# Mutational analysis of a minibinder against elongation factor P

Target, elongation factor P from Spirochaetota: MITANDLRKGVIIKTGEELFVVRGFQHVKPGKGGAFVKAKLRNIKKNIIIEKTFRAGEKIEDIFIDKRKMQYLYNEGETSVFMDVENYEQESIPNEFIEEEMKFLKEGEEVGVSFYGGEIISVDLPTFVEVKVTHTEPGLRGDTATATFKPAEIETGAKIQVPLFVNEGDVLKVDTRTGEYIERV

Starting binder, 69 residues: GVEEYYEMFKDPEIAEEAARLLLERYGENGEVRVMAEKALSRHLNGESDTAARAMLMAVNIVKEYQRLQ

A model of the two together, with the target as the first chain:
Amino acid sequence: MITANDLRKGVIIKTGEELFVVRGFQHVKPGKGGAFVKAKLRNIKKNIIIEKTFRAGEKIEDIFIDKRKMQYLYNEGETSVFMDVENYEQESIPNEFIEEEMKFLKEGEEVGVSFYGGEIISVDLPTFVEVKVTHTEPGLRGDTATATFKPAEIETGAKIQVPLFVNEGDVLKVDTRTGEYIERV
Amino acid sequence: GVEEYYEMFKDPEIAEEAARLLLERYGENGEVRVMAEKALSRHLNGESDTAARAMLMAVNIVKEYQRLQ
């Protein structure tokens, strides 16, 4: 718990049952009336920026996010097991919470895991990952003016769209946020 | 490397100009055209991060076809 006078860039707060990162703030001391703080807040879940005004001294719930680097070890049925790279403690994460992330996550990969109050709130993949193509049909050769992209299955079991020049067995760099091909490795 | 291009394309003026040049020079290639157009669309919608990633893919596709020639 903090007050509006304690706001600073990078603090995470909870207001209106939503979490925000403070992106900026301005103290205002009018000639009459009470002082207040205008804050620019980024909603973590919606990824939008809003402005909110707090009276000076207004109590605000600050949030501690415990961010850890963890290594994906293996899938165990409905959960996947990760290991903290610093203290070697293991955590089991339900697959339903990380279904999209698992599309691009290989055993041995390191990820960021964020905890709030001991509960996992996000798993952050590296921006790019390298994954092997396990299946894709040969592309058309020669004229590519009308052809665009083709499906490919990667070693994690996911399907992505790839350029026609990609072959089975190629290792690809893939954008984990969009699921898009970036380059052949 | 890849991260150098990504950081460069985060600048919206650079990304927009680069996308237009790719369309002009390589737009007959359907893969390049799709990605360059996606980058411009994302830029216009204020989605600079994903626009930069689309530009990165477009550039890499051009490189692959140049290498294959």
């Amino acid at each position: 718990m903090i007050t509006a006078n304690d706001l600073r860039k990078g603090v995470i707060i909870k207001t209106g049952e939503e979490l925000f990162v403070v992106r900026g703030f301005q103290h205002v001391k009018p000639g009459k009336g009470g002082a207040f703080v205008k804050a620019k807040l980024r909603n973590i879940k919606k990824n939008i920026i809003i402005e909110k005004t707090f009276r000076a001294g207004e109590k605000i719930e600050d949030i501690f996010i415990d961010k850890r680097k963890m290594q994906y070890l293996y899938n165990e049925g409905e959960t996947s097991v990760f290991m903290d790279v610093e203290n070697y403690e293991q955590e089991s994460i339900p697959n339903e919470f990380i279904e999209e992330e698992m599309k691009f996550l290989k055993e041995g990969e390191e990820v960021g895991v964020s905890f709030y109050g001991g509960e996992i709130i996000s798993v952050d993949l590296p921006t790019f990952v390298e994954v092997k193509v396990t299946h894709t049909e040969p592309g058309l050769r020669g004229d590519t003016a009308t052809a665009t992209f083709k499906p490919a299955e990667i070693e994690t079991g996911a399907k992505i769209q790839v350029p026609l020049f990609v072959n089975e067995g190629d290792v690809l760099k893939v954008d984990t946020r969009t699921g898009e091909y970036i380059e052949r490795v | 490397g890849v991260e150098e291009y990504y950081e460069m394309f985060k600048d919206p003026e650079i990304a927009e100009e680069a996308a237009r040049l790719l369309l002009e020079r390589y737009g007959e290639n359907g893969e390049v055209r799709v990605m360059a157009e996606k980058a411009l669309s994302r830029h216009l919608n204020g989605e600079s991060d994903t626009a930069a990633r689309a530009m990165l893919m477009a550039v890499n596709i051009v490189k692959e076809y140049q290498r294959l020639q």

The binder lay against the target mainly through helices 3 and 4. The site combined a hydrophobic surface, formed by target Phe128, Phe149, Pro163, Phe165 and Ile182, with the charged target residues Asp175, Arg177, Glu180 and Arg184.

Nothing was measured in a laboratory: structures were predicted, and each outcome reflects the model's rating of the interface. Every mutant was made from, and compared with, the current lead, initially the starting binder.

## 1. G30D

Binder Gly30, in helix 3, formed a backbone-to-backbone hydrogen bond with target Thr144. The mutant scored below the current lead and was set aside. It could not be placed reliably on the target. Glycine may have allowed a close approach to the target loop that a charged side chain hindered.

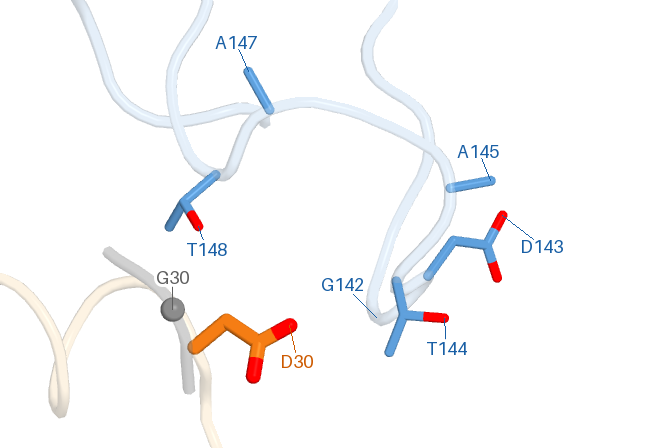
G30D near target Asp143, Thr144 and Ala145, with the old residue in gray, the new side chain in orange and target residues in blue. Throughout, dashed lines are the polar contacts of just the one model drawn; the text follows the consensus of the predictions, so the two can differ.

## 2. M35E

Binder Met35, also in helix 3, rested against target Phe149. With glutamate there, the design scored far below the current lead. No dependable binding mode emerged, plausibly because a carboxylate is costly to shield from water against an aromatic ring.

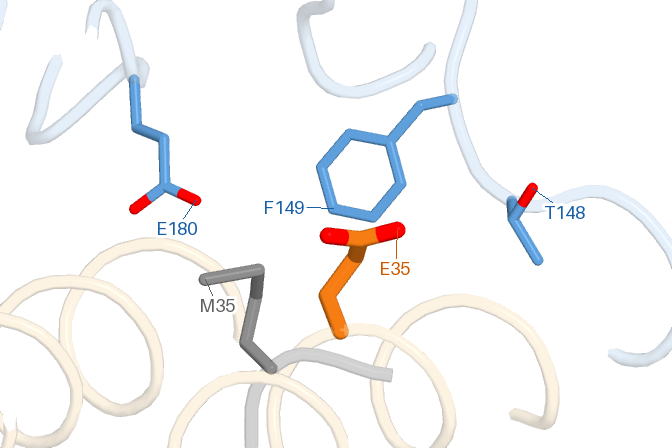
M35E overlaid on the earlier pose, with target Thr148, Phe149 and Glu180.

## 3. E31D

Binder Glu31 lay against target Thr148, Phe149 and Pro163 and hydrogen-bonded to the backbone of Leu164. The mutant scored far below the current lead, and its placement was uncertain. Aspartate keeps the charge but is one methylene shorter, which suggests that reaching the target backbone mattered.

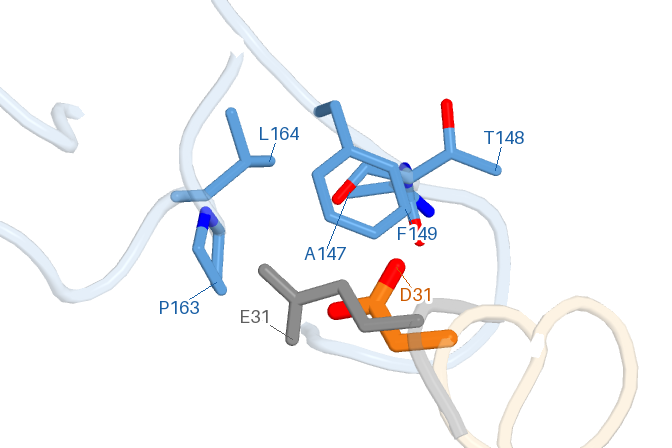
E31D beside target Thr148, Phe149, Pro163 and Leu164.

## 4. R42I and E64D

Binder Arg42 formed a salt bridge with target Glu180, while binder Glu64 touched target Phe165 and paired with Arg184. Together the mutations scored far below the current lead, leaving no trustworthy pose. Isoleucine cannot form the first salt bridge and aspartate may have been too short for the second, but their effects could not be separated.

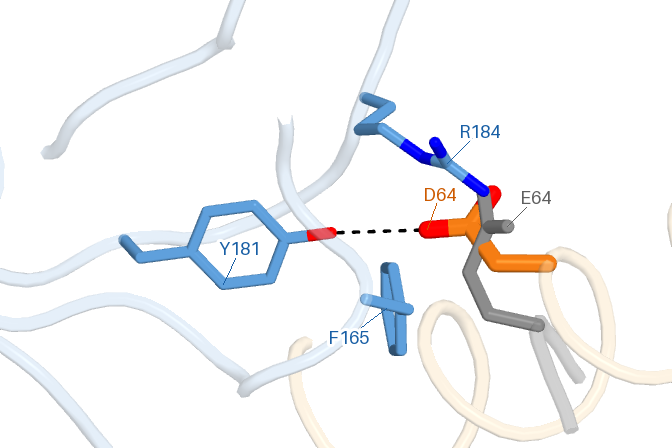
E64D with target Phe165, Tyr181 and Arg184.

## 5. E28D and R53S

Binder Glu28, in a loop, only grazed target Ala145. Binder Arg53, in helix 4, formed a salt bridge with target Asp175 but also sat near the like charge of target Arg177. This mutant scored far above the current lead and replaced it, carrying both mutations forward.

Asp28 remained peripheral, whereas Ser53 hydrogen-bonded to both Asp175 and Arg177. Binder Tyr6 and Asp49 also gained hydrogen bonds to Arg177, while binder Val2 lost contact with target Phe128 and Lys173. Relief of the repulsion between the arginines is a likely explanation, although neither mutation was tested alone.

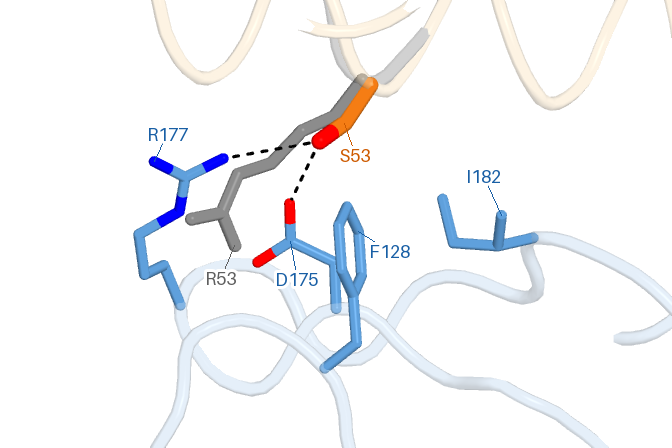
R53S with target Phe128, Asp175, Arg177 and Ile182, the old binder overlaid on the new pose.

## 6. D49L

Binder Asp49, in helix 4, held target Arg177 through a salt bridge and a backbone hydrogen bond. The leucine mutant scored far below the current lead. Its contacts could not be assigned reliably, but removing the negative partner of Arg177 probably contributed.

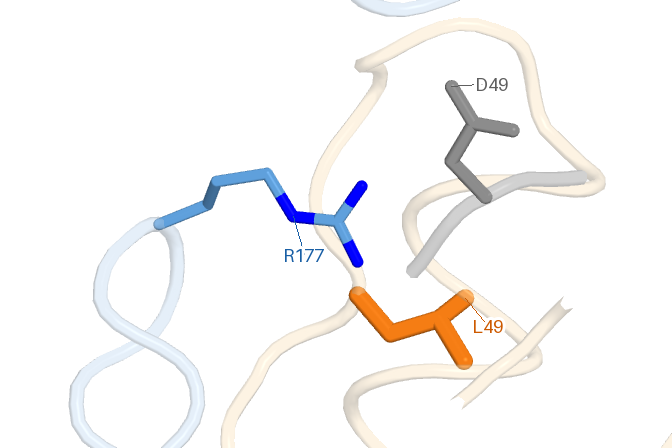
D49L overlaid on the earlier pose, beside target Arg177.

## 7. Y65F

Binder Tyr65, in helix 4, leaned on target Phe165. Removing its hydroxyl gave a design that scored far below the current lead. Phe65 still touched Phe165, but binder Tyr6 lost target Phe128 and Arg177, and binder Ile61 lost target Phe149. The hydroxyl may have helped seat the binder, though the local contacts did not explain so large a drop.

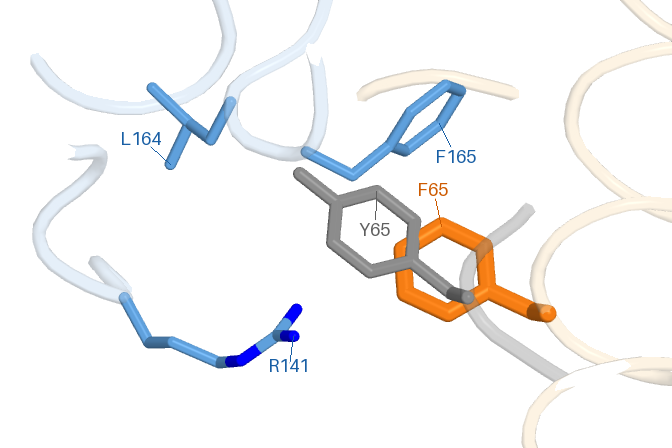
Y65F with target Arg141, Leu164 and Phe165.

## 8. Y6L and M57S

Binder Tyr6, in helix 1, touched target Phe128 and hydrogen-bonded to Arg177. Binder Met57, in helix 4, lay against target Phe149, Pro163 and Tyr181. The double mutant scored below the current lead.

Leu6 made no lasting contact, while Ser57 touched target Glu180 and Ile182 and hydrogen-bonded to the Tyr181 backbone. The binder shifted, separating its Glu31 from target Phe149, Pro163 and Leu164. Binder Leu40 now met target Phe128, and binder Arg33 paired with target Glu183 near the like charge of Lys173. The shift may have caused the decline, but this mutant alone could not assign it to either mutation.

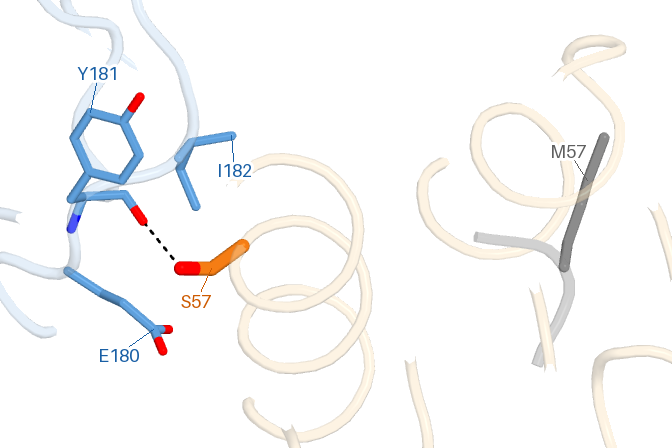
M57S with target Glu180, Tyr181 and Ile182, the old binder overlaid on the new pose.

## 9. S53M

Binder Ser53 hydrogen-bonded to target Asp175 and Arg177. Methionine at this position scored below the current lead. It settled against target Phe128 and Ile182 instead, and binder Tyr6 lost its contact with Phe128. The added hydrophobic contact apparently did not repay the lost hydrogen bonds, consistent with a preference for a small polar residue here.

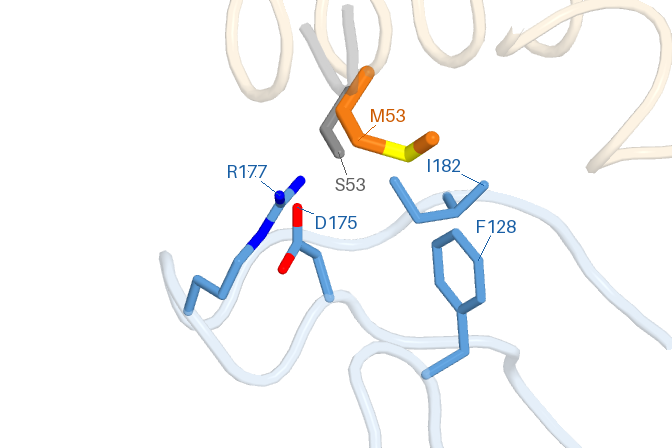
S53M among target Phe128, Asp175, Arg177 and Ile182.

## 10. L56P and E64L

In helix 4, binder Leu56 touched target Ile182, and binder Glu64 engaged target Phe165 and Arg184. The pair scored far below the current lead and yielded no credible pose. Proline tends to disrupt helices, and leucine cannot form a salt bridge with Arg184, so either or both could have been responsible.

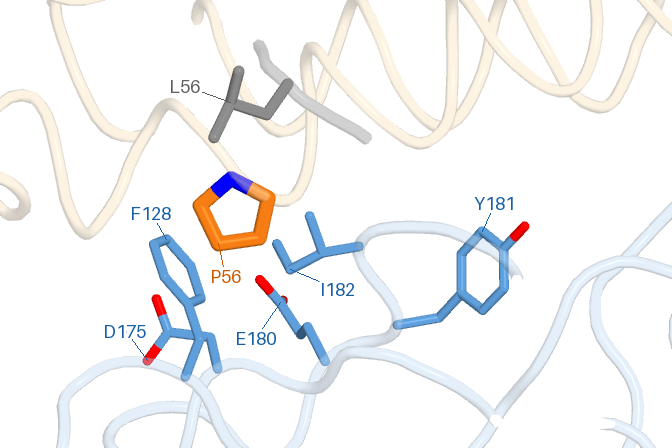
L56P overlaid on the earlier pose, near target Phe128, Asp175 and Ile182.

## 11. E31P and M57L

Binder Glu31 and Met57 both contacted target Phe149 and Pro163, with Glu31 also bonding to the target backbone at Leu164. This combination scored far below the current lead, and its position on the target was unresolved. Proline lacks glutamate's hydrogen-bonding side chain, which would fit the sensitivity seen with E31D, but the branched leucine may also have fitted poorly.

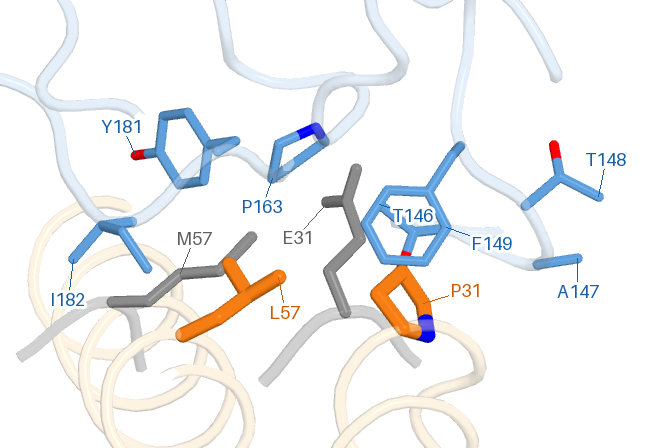
E31P and M57L with target Thr148, Phe149, Pro163 and Tyr181.

## 12. G1R

Gly1, at the binder's amino terminus, had no stable contact with the target. The mutant scored about level with the current lead and was not kept. Arg1 found no steady partner either, which probably explains the indifference.

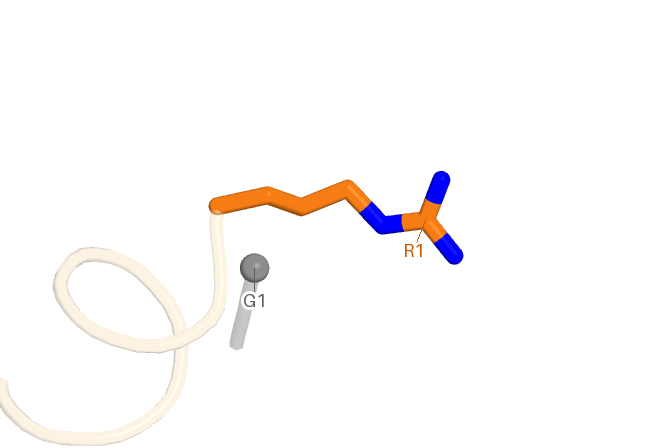
G1R, with the old binder overlaid on the new pose and no target residue near enough to draw.

## 13. M35G

This mutation removed the side chain of binder Met35, which contacted target Phe149. The result scored far below the current lead and had no well-defined pose. Since glutamate had also fared badly, the position seemed to need a nonpolar side chain against Phe149, beyond the mere absence of charge.

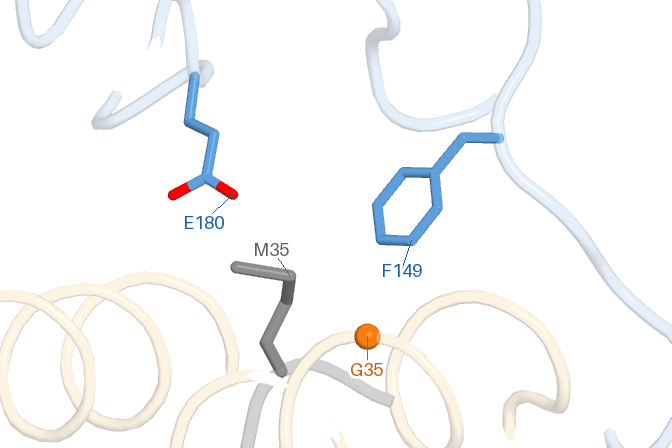
M35G overlaid on the earlier pose, with target Phe149 and Glu180.

## 14. M57S

Binder Met57, which touched target Phe149, Pro163 and Tyr181, was now mutated alone. The mutant scored above the current lead and took its place.

Ser57 hydrogen-bonded to the backbone of target Tyr181 and touched Ile182. Binder Met35 gained contact with target Glu180, and binder Ile61 with target Tyr181. The small hydroxyl side chain probably let helix 4 fit the target strand more snugly. Mutant 8 differed from this one only by Y6L, so that mutation was harmful in the presence of Ser57.

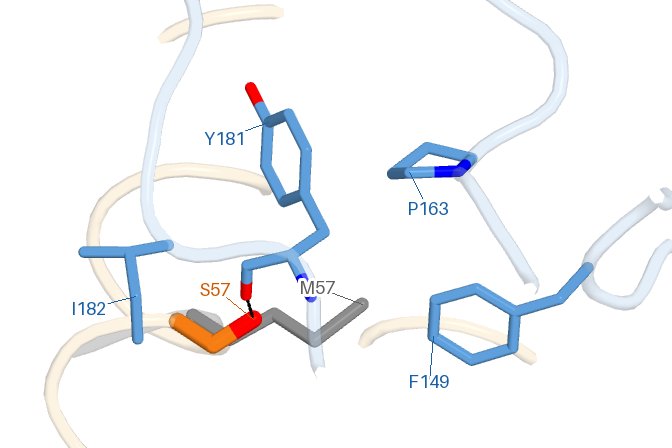
M57S with target Phe149, Pro163, Tyr181 and Ile182.

## 15. D11N

Binder Asp11 lay in a loop without persistent target contact. The mutant scored about the same as the current lead, which was retained. Asn11 also stayed off the interface. Elsewhere, binder Glu31 gained a salt bridge with target Arg141, binder Tyr6 lost target Phe128 and Arg177, and binder Asp49 lost its salt bridge to Arg177. These changes may have offset each other, or those particular contacts may have been dispensable.

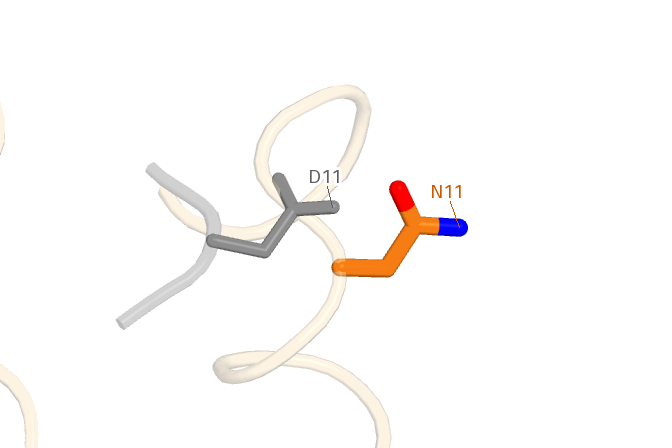
D11N, with no target residue near enough to draw.

## 16. E31K and R33H

Binder Glu31 contacted target Thr148, Phe149, Pro163 and the Leu164 backbone, whereas binder Arg33 merely brushed target Ala145. With both mutated, the design scored far below the current lead and could not be positioned with confidence. Charge reversal at position 31 is the likelier cause, given that residue's contacts, but R33H was not tested separately.

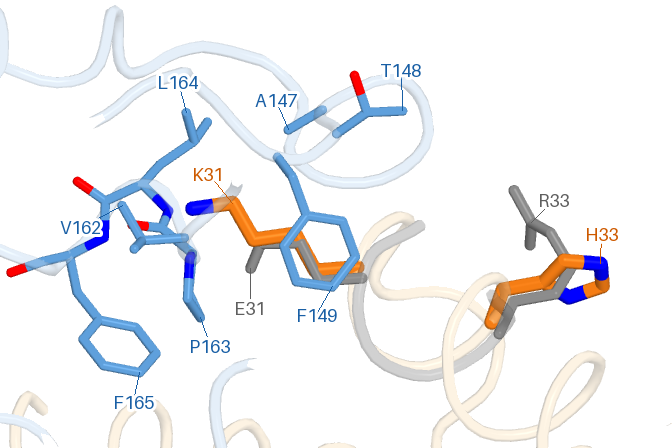
E31K and R33H overlaid on the earlier pose, with target Thr148, Phe149, Pro163 and Leu164.

## Final design and the target's preferences

The best design was mutant 14, which carried E28D, R53S and M57S. It scored far above the starting binder, and its interface was predicted with confidence.

Final sequence: GVEEYYEMFKDPEIAEEAARLLLERYGDNGEVRVMAEKALSRHLNGESDTAASAMLSAVNIVKEYQRLQ

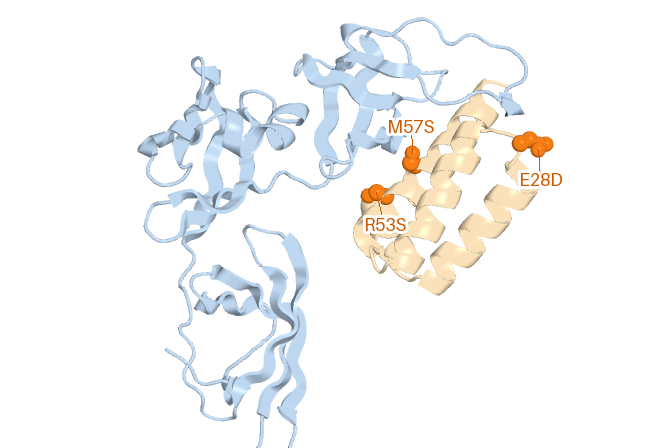
The final complex, with the target in pale blue, the binder in pale orange and the side chains changed by E28D, R53S and M57S as orange spheres.

The predictions favor nonpolar cover for the target's hydrophobic surface: binder Val34, Met35 and Ile61 on target Phe149, binder Leu56 on target Ile182, and binder Tyr65 and Leu68 on target Phe165. Tyrosine was preferred to phenylalanine at position 65, perhaps because it can hydrogen-bond to target Arg141, as it did in the final model. Tyrosine was also preferred to leucine at binder position 6.

They also favor small hydrogen-bonding side chains at binder positions 53 and 57, facing target Asp175, Arg177 and the Tyr181 backbone. Binder position 31 did best with a glutamate long enough to reach target Leu164, and position 49 with an aspartate beside target Arg177. The salt bridges from binder Arg42 and Glu64 appear worth keeping, although that evidence came only from double mutants.

The predictions disfavor aspartate at binder position 30, a shorter acid at 31, an acidic or absent side chain at 35 and leucine at 49. Less directly, they argue against proline in the interface helices and against a positive charge at binder position 53, next to target Arg177.